Biochemist: An exposed tryptophan sits just before the active-site cysteines of our target, a thioredoxin from Marinomonas. How does the 89-residue minibinder meet it?

The target sequence is: MNIVMGFNATHSDEMIELSELEAIEEDVLLEFGTPWCGHCNRAQKVLEPVMKDFTDVAHVKVLDGKGKRLGRQFQVKLWPTLILVRRGKEVARVIRPETERELRQLLID

The starting binder is: MIERKLYRLFYRYLDRFGEEERDQALSQIEYVVDLVERGELTREAAEQVIRNLRYALKNEPEDDEDMIVFKDALREFIEILREYLRENQ

Folding the sequences together gives this model.
């Protein structure tokens, strides 16, 4: 799995397993959604400036949908859902952040 | 009004959608309705939504009946947006 630190512009079509997340030592921001989701596109305007400041956090954009295991494992229902994960365990989440403050607060949890 | 047309589209498909596809279709409709309510459904914004929906049509696999129904709804959604663009030249 290629790890992007800070802002990740690209969804991976690679299936990501929970065990791969458990192996990452850095905090991980999981972003669940799709490139075609309007709410996801709106959220990028918040994500990009914030994640450029958090270069010690891995940003993993997870393609979600029917049959996608990781989204089911984290019980994702709305896009985008952003989940801070530490050694594979969820610390906190935010759904459809509209402000940089919301995302910064998530990342320092 | 475009909001009414989008909700009518949704309700025409309501009993045919799979659960996850229903929720995603509603989510995208709500995004456009929110743009209208904010005064942000510009030509550029509508064109971007169309591009996004076309991306979904191209890239989401048609491996079950639920996805076929979902894509049919997306095609109608695109047509509603195209009509909107023609009316608001």
């Amino acid at each position: 799995m290629n790890i992007v630190m800070g802002f990740n512009a690209t969804h991976s079509d690679e299936m990501i397993e929970l065990s791969e997340l458990e192996a990452i030592e850095e905090d991980v921001l999981l972003e669940f959604g799709t490139p075609w989701c309007g709410h996801c596109n709106r959220a990028q305007k918040v994500l990009e400036p914030v994640m450029k400041d958090f270069t010690d956090v891995a940003h993993v954009k997870v393609l979600d949908g029917k049959g996608k295991r990781l989204g089911r494992q984290f019980q994702v229902k709305l896009w985008p859902t952003l989940i801070l994960v530490r050694r594979g365990k969820e610390v906190a989440r935010v759904i459809r952040p509209e402000t940089e403050r919301e995302l910064r607060q998530l990342l320092i949890d | 009004m475009i909001e009414r047309k989008l909700y009518r589209l949704f309700y025409r498909y309501l009993d045919r959608f799979g659960e996850e596809e229903r929720d995603q279709a509603l989510s995208q409709i709500e995004y456009v309705v929110d743009l209208v309510e904010r005064g942000e459904l510009t030509r550029e914004a509508a064109e971007q939504v169309i591009r996004n929906l076309r991306y979904a049509l191209k890239n989401e696999p048609e491996d079950d009946e639920d996805m076929i129904v979902f894509k049919d709804a997306l095609r109608e959604f695109i047509e509603i947006l195209r009509e909107y663009l023609r009316e608001n030249q």

Structural biologist: Every structure and binding effect I describe is computed, not measured. That tryptophan, target W36, is surrounded by binder Q28 in helix 2, N52, Y55 and A56 in helix 3, E60 in a loop and F70 in helix 4. Each step mutates the parent sequence, meaning the best binder so far.

Biochemist: Take E20M, Y55G and F70D. E20, in helix 2, rests against target K66, Y55 against target P35 and W36, and F70 against W36.

Structural biologist: They are predicted to impair binding severely, and no reliable complex emerges. Removing two aromatic rings and putting a charge beside target W36 probably spoils its nonpolar surroundings.

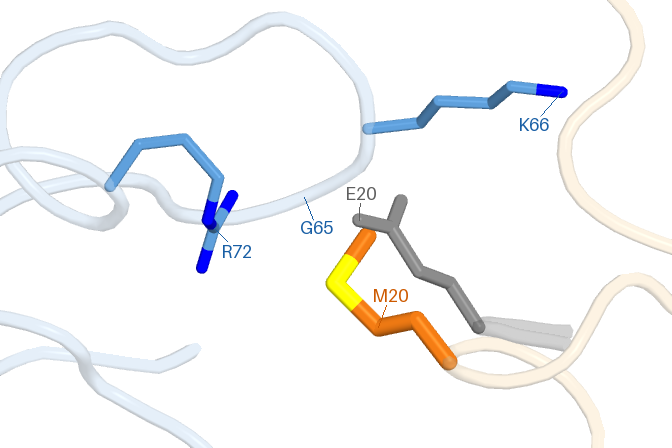
E20M on the parent's pose near target G65, K66 and R72, with the old side chain gray, the new one orange and target residues blue. The close-ups each come from a single predicted structure, whose polar contacts are dashed; the text goes by what most predictions agree on, which may be fewer bonds.

Biochemist: What about E20W, at that same contact with target K66, plus D23E, where the aspartate has no stable partner?

Structural biologist: The modelled interaction gets stronger, and this becomes the parent sequence. W20 lies against target G65, K66 and W79, while E23 stays unengaged. The broad indole ring is the likelier contributor, though the mutations come together.

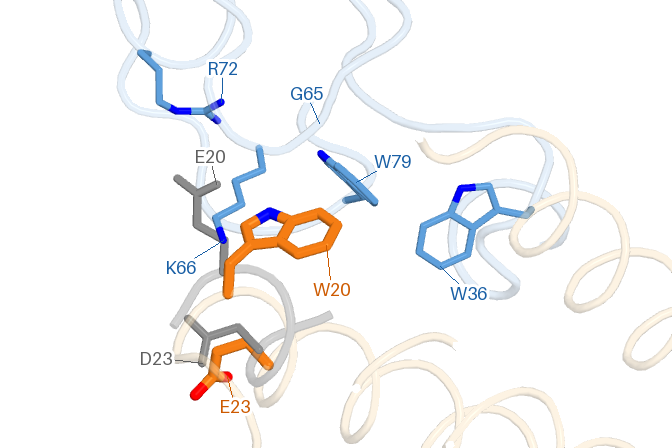
E20W and D23E with target G65, K66 and W79.

Biochemist: Suppose W20E replaces that ring, and A56I enlarges the alanine touching target W36.

Structural biologist: Predicted binding is much weaker, with no dependable placement. Reverting position 20 presumably gives up its packing, and branched isoleucine may crowd target W36.

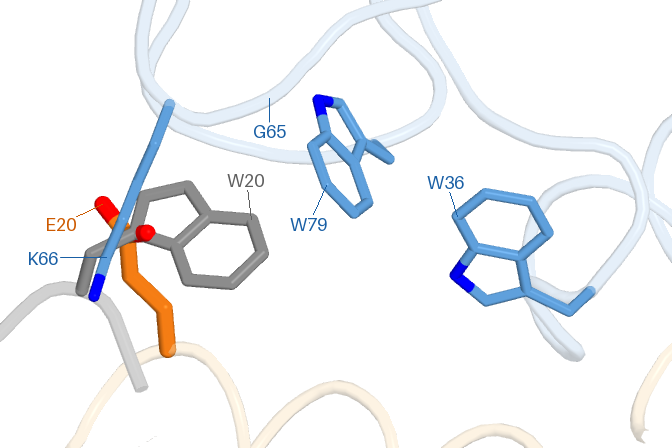
W20E with target G65, K66 and W79.

Biochemist: Next come S27P, Y31E and A56E. In helix 2, S27 hydrogen-bonds to target H39 and R96, and Y31 covers target G38, H39 and R42. A56 meets target W36.

Structural biologist: This step is predicted to impair binding greatly, leaving the geometry uncertain. Proline may distort the helix, and both glutamates put charge where uncharged side chains fit.

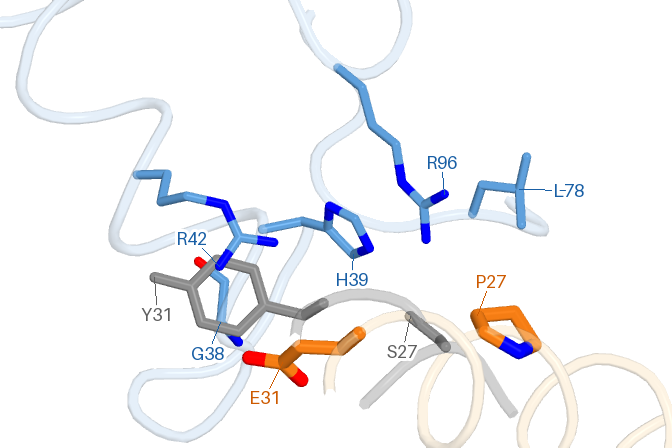
Y31E and S27P with target H39, R42 and R96.

Biochemist: And Q28M with A56L? Both original residues touch target W36, and Q28 also hydrogen-bonds to the backbone of target G38.

Structural biologist: The modelled interaction weakens. Both replacements still reach target W36, but methionine cannot supply glutamine's hydrogen bond. Binder E60 also loses W36, and binder S27 its backbone bond to target H39, so the added nonpolar bulk seems to disturb nearby polar contacts.

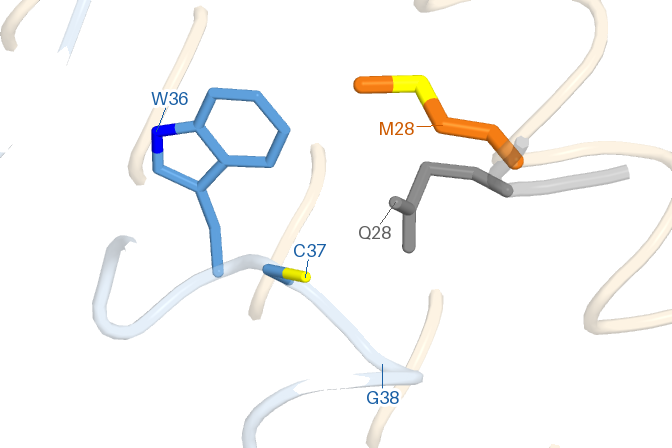
Q28M with target W36, C37 and G38.

Biochemist: E21D shortens a helix 2 residue salt-bridged to target K66, and Y31F takes the hydroxyl off the ring beside target H39. What follows?

Structural biologist: The pair is predicted to impair binding. Yet the salt bridge and ring contacts persist, and binder W20 adds target R72, so the contacts don't explain the decline.

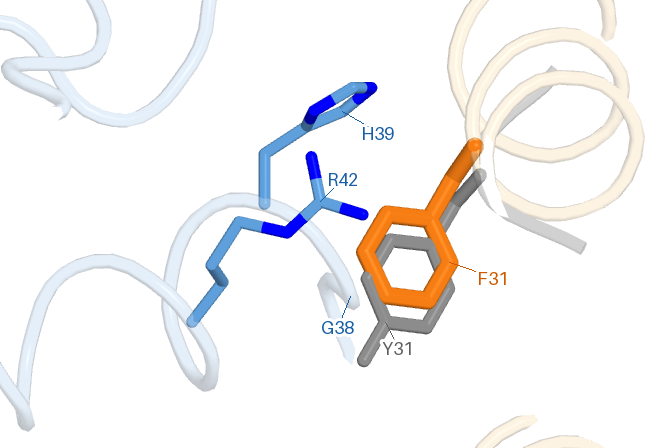
Y31F with target G38, H39 and R42.

Biochemist: Consider Y31K, N52D and Y55R. The tyrosines lie by target H39 and P35 respectively, while N52 touches target W36 and hydrogen-bonds to target N41.

Structural biologist: The modelled interaction gets far weaker, and the binder has no clear placement. Charged side chains are costly to strip of water, which may make them poor substitutes here.

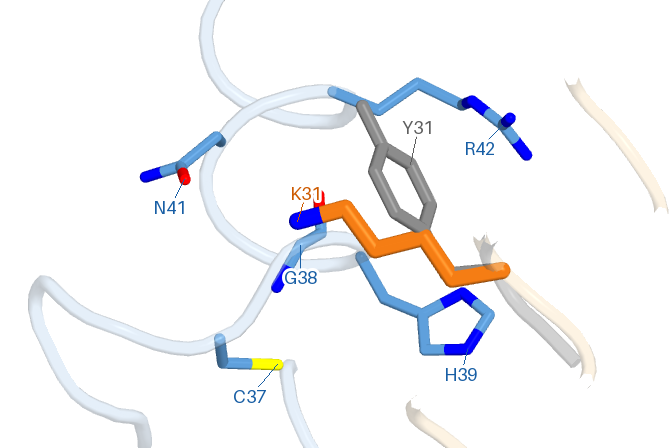
Y31K on the parent's pose, near target G38, H39 and R42.

Biochemist: How about Y31W, D34E and E60Q? Y31 spans target G38, H39 and R42, its helix neighbor D34 pairs with R42, and E60 touches and hydrogen-bonds to target W36.

Structural biologist: Predicted binding is essentially unchanged, so the parent sequence stays. The binder shifts, with W31 against target G38, N41, R42 and K45. E34 keeps the salt bridge, and Q60 keeps only the packing. New hydrogen bonds to target G38 and N41 may offset lost contacts around target K66.

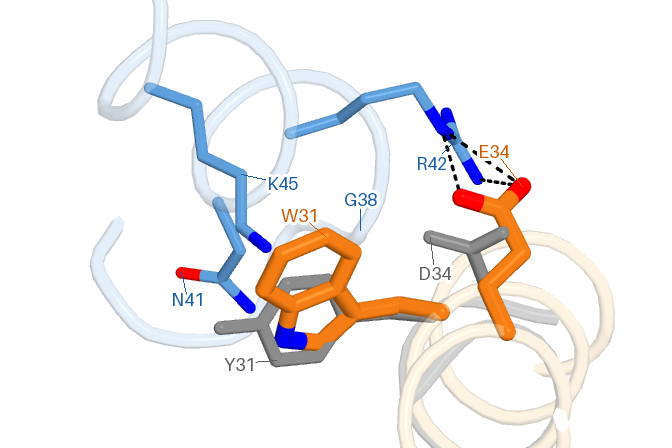
Y31W and D34E near target N41, R42 and K45, with the parent overlaid on the new pose.

Biochemist: Now N52V, A56F and D66Y. N52 and A56 border target W36, and D66, in helix 4, forms a salt bridge with target K66.

Structural biologist: A large loss of binding is predicted, without a trustworthy structure. Phenylalanine may not fit alanine's space, while the other mutations remove a hydrogen-bonding group and a charge.

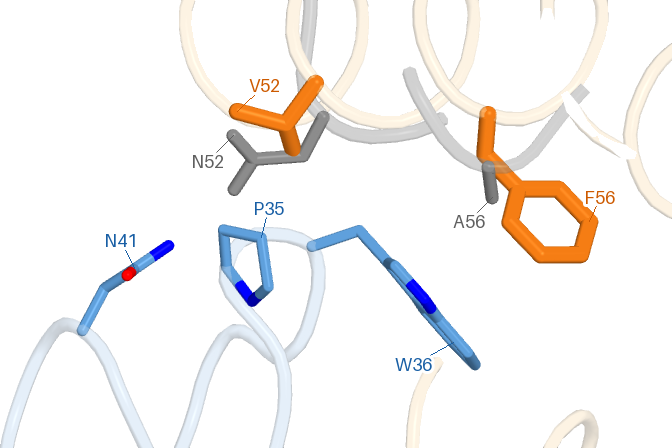
N52V and A56F with target P35, W36 and N41.

Biochemist: What of Q24R, E60D and D64N? Q24, in helix 2, leans on target W79, E60 meets target W36, and loop residue D64 pairs with target K66.

Structural biologist: They are predicted to impair binding sharply, and the new contacts are unresolved. A more positive binder may suit the target's nearby lysines poorly, and aspartate may fall short of W36.

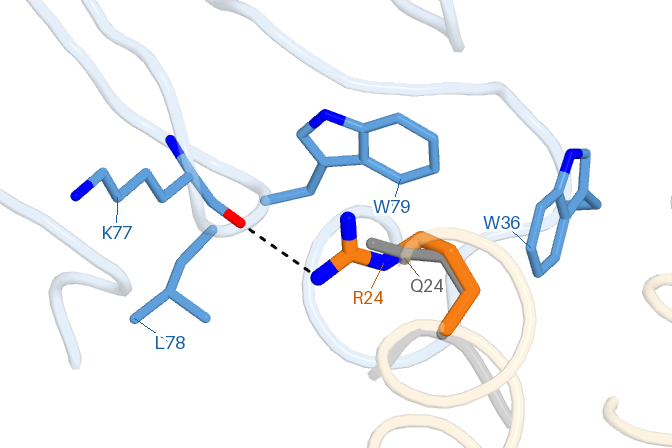
Q24R with target W36, K77, L78 and W79.

Biochemist: Then E21K and Y31H, changing the acid paired with target K66 and the ring over target G38, H39 and R42?

Structural biologist: The computed interaction is much weaker, with no settled arrangement. Lysine could repel target K66, and histidine offers a smaller, more polar ring.

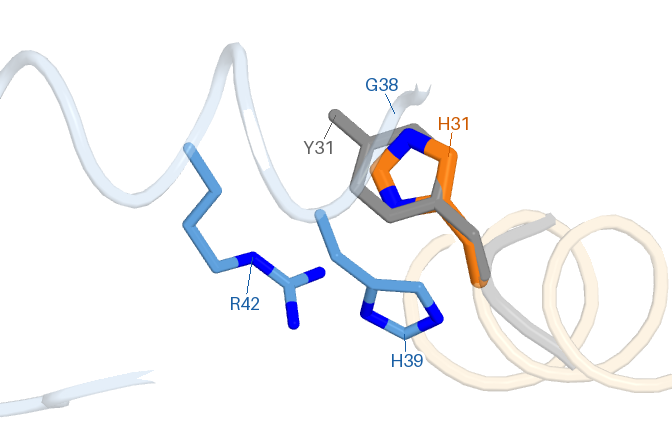
Y31H on the parent's pose, beside target G38, H39 and R42.

Biochemist: A56G and E60A both trim side chains that contact target W36. How do they fare?

Structural biologist: Modelled binding falls steeply. G56 only grazes target W36, and A60 has no lasting contact. The binder shifts, its E23 gaining target H39 and R96 while its W20 leaves target G65 and K66. Uncovering W36 probably costs more than the new bonds return.

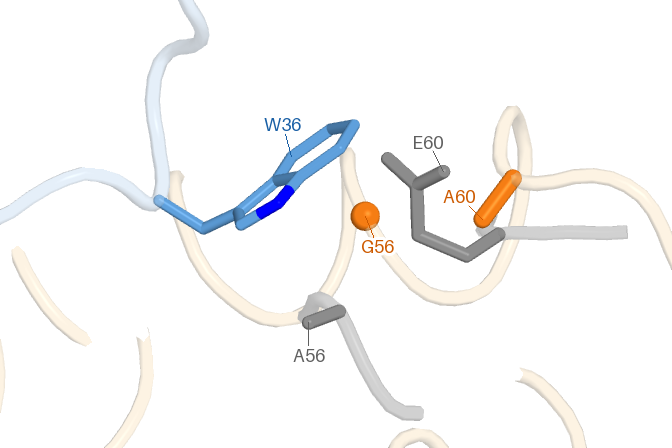
E60A and A56G with target W36.

Biochemist: And G18R with S27N? G18 is a loop residue without a regular target partner, whereas S27 bonds to target H39 and R96.

Structural biologist: These are predicted to impair binding heavily, and no convincing complex forms. Asparagine may be too large for serine's place, or the loop may need glycine's flexibility.

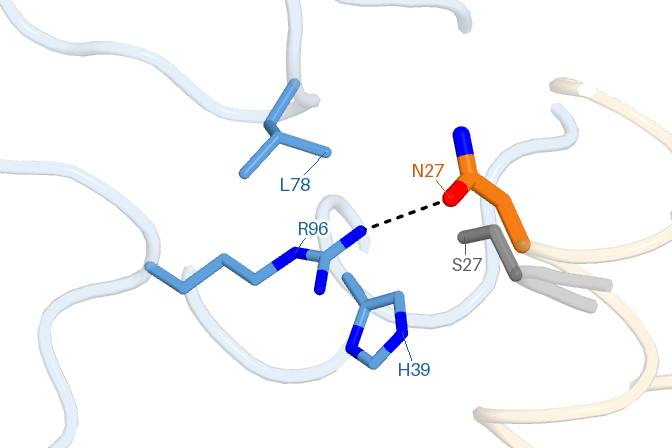
S27N with target H39, L78 and R96.

Biochemist: What happens with Q28F and Y31K? Both original residues contact target G38, the glutamine by a hydrogen bond and the tyrosine by packing.

Structural biologist: The modelled interaction gets far weaker, with no reliable geometry. Phenylalanine cannot make that bond, and lysine may be repelled by target R42.

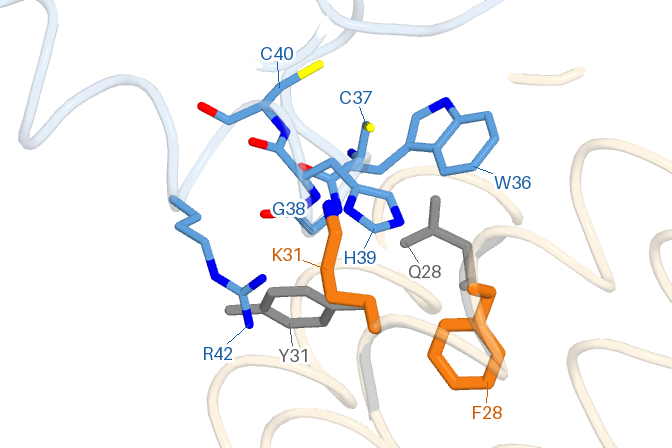
Y31K and Q28F on the parent's pose, near target W36, G38 and R42.

Biochemist: Take Q24I and R82L. Q24 touches target W79, and R82, in helix 4, has no consistent target contact.

Structural biologist: This step is predicted to improve binding, and both mutations enter the parent sequence. I24 nestles against target W36, C37 and W79. The binder shifts: W20 trades target G65 and K66 for L78, E21 loses its salt bridge, and E23 engages target H39 and R96. Isoleucine plausibly suits this nonpolar patch, though R82L may contribute too.

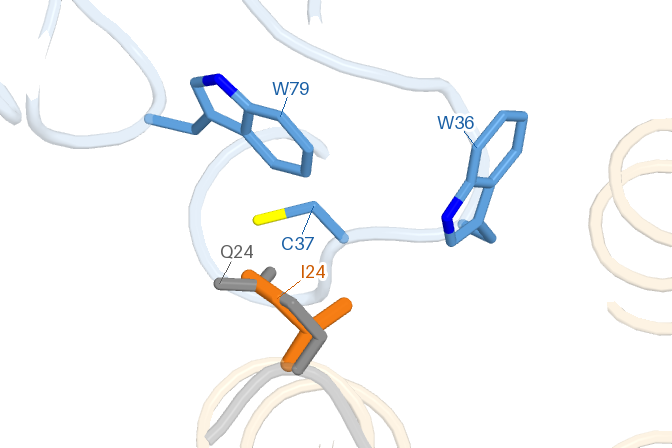
Q24I near target W36, C37 and W79, with the parent overlaid on the new pose.

Biochemist: Next are E21W and, in helix 4, D72A and A73F. None of these positions now holds a stable target contact.

Structural biologist: The modelled interaction strengthens, so all three carry forward. W21 reaches target W79, and binder L53 now meets target W36. A72 and F73 remain off the interface. Extra packing on the target's tryptophans is a likely reason, but indirect effects from helix 4 are possible.

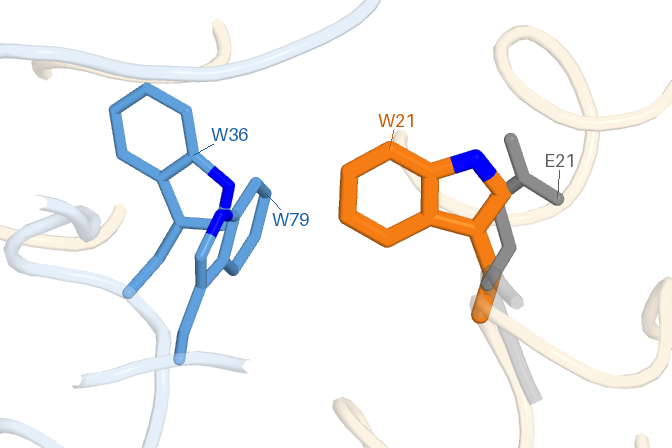
E21W with target W36 and W79.

Biochemist: How about E30D, L53A and D64T? E30, in helix 2, only brushes target R42. L53, in helix 3, contacts target W36, and D64 pairs with target K66.

Structural biologist: They are predicted to impair binding. D30 remains marginal, A53 loses target W36, and T64 hardly reaches target K66. Those losses apparently outweigh new contacts from binder Q28 to target W36 and binder D34 to target R42.

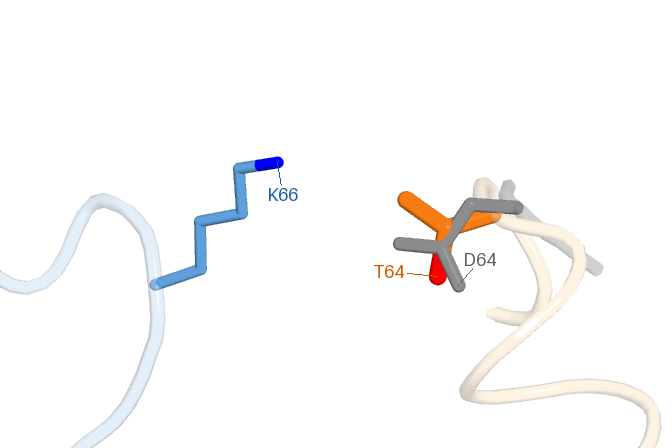
D64T with target K66.

Biochemist: And N52Y with E60W? N52 now touches target P35 and hydrogen-bonds to its backbone, while E60 lies against target W36.

Structural biologist: The modelled interaction gets much weaker, and the binder cannot be placed with confidence. The large rings may overcrowd the space around target P35 and W36.

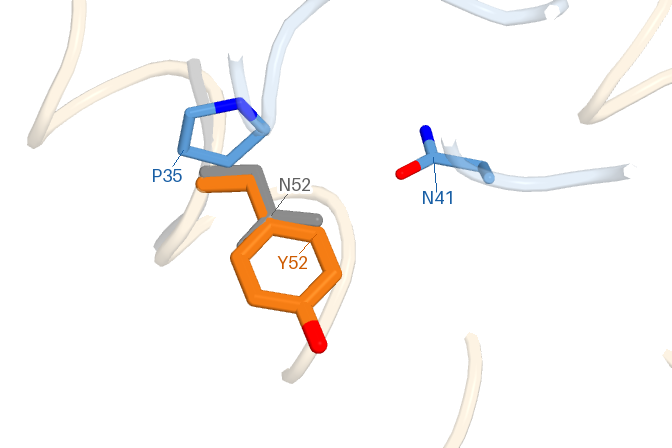
N52Y on the parent's pose, near target P35 and N41.

Biochemist: Which design comes out best overall?

Structural biologist: The one carrying E20W, E21W, D23E, Q24I, D72A, A73F and R82L. It is predicted to bind far better than the start, with a confidently modelled interface.

Its sequence is: MIERKLYRLFYRYLDRFGEWWREIALSQIEYVVDLVERGELTREAAEQVIRNLRYALKNEPEDDEDMIVFKAFLREFIEILLEYLRENQ

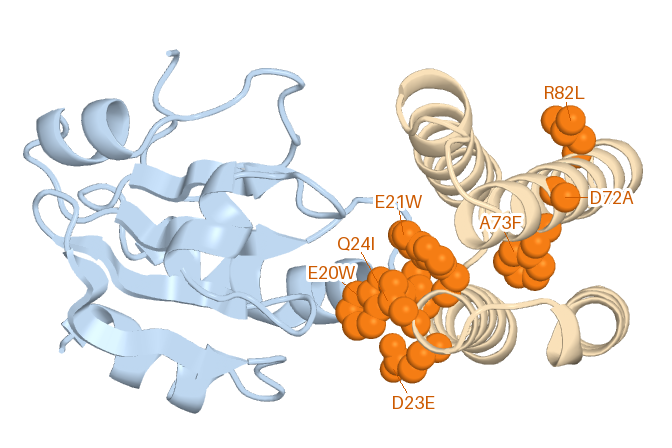
The final complex, with the target pale blue, the binder pale orange and side chains that differ from the start as orange spheres.

Biochemist: So what does this target want from a binder?

Structural biologist: The predictions favor nonpolar cover for target W36 and W79. Binder W20 and W21 offer large rings to W79, I24 bridges both tryptophans, and L53, Y55, A56, E60 and F70 enclose W36.

Around that core, they favor matched polar groups on the binder: E23 for target H39 and R96, a small S27 and the Q28 amide for the backbone of target G38, N52 for that of target P35, and acidic D64 for target K66. Binder position 31 suits tyrosine, with tryptophan tolerated in one combination.

They disfavor variants that enlarge or remove binder A56's methyl group, put charge at 31, place proline in helix 2, strip the rings at 55 and 70, or add rings at 52 and 60. Because every step combines mutations, these preferences for individual positions remain inferences.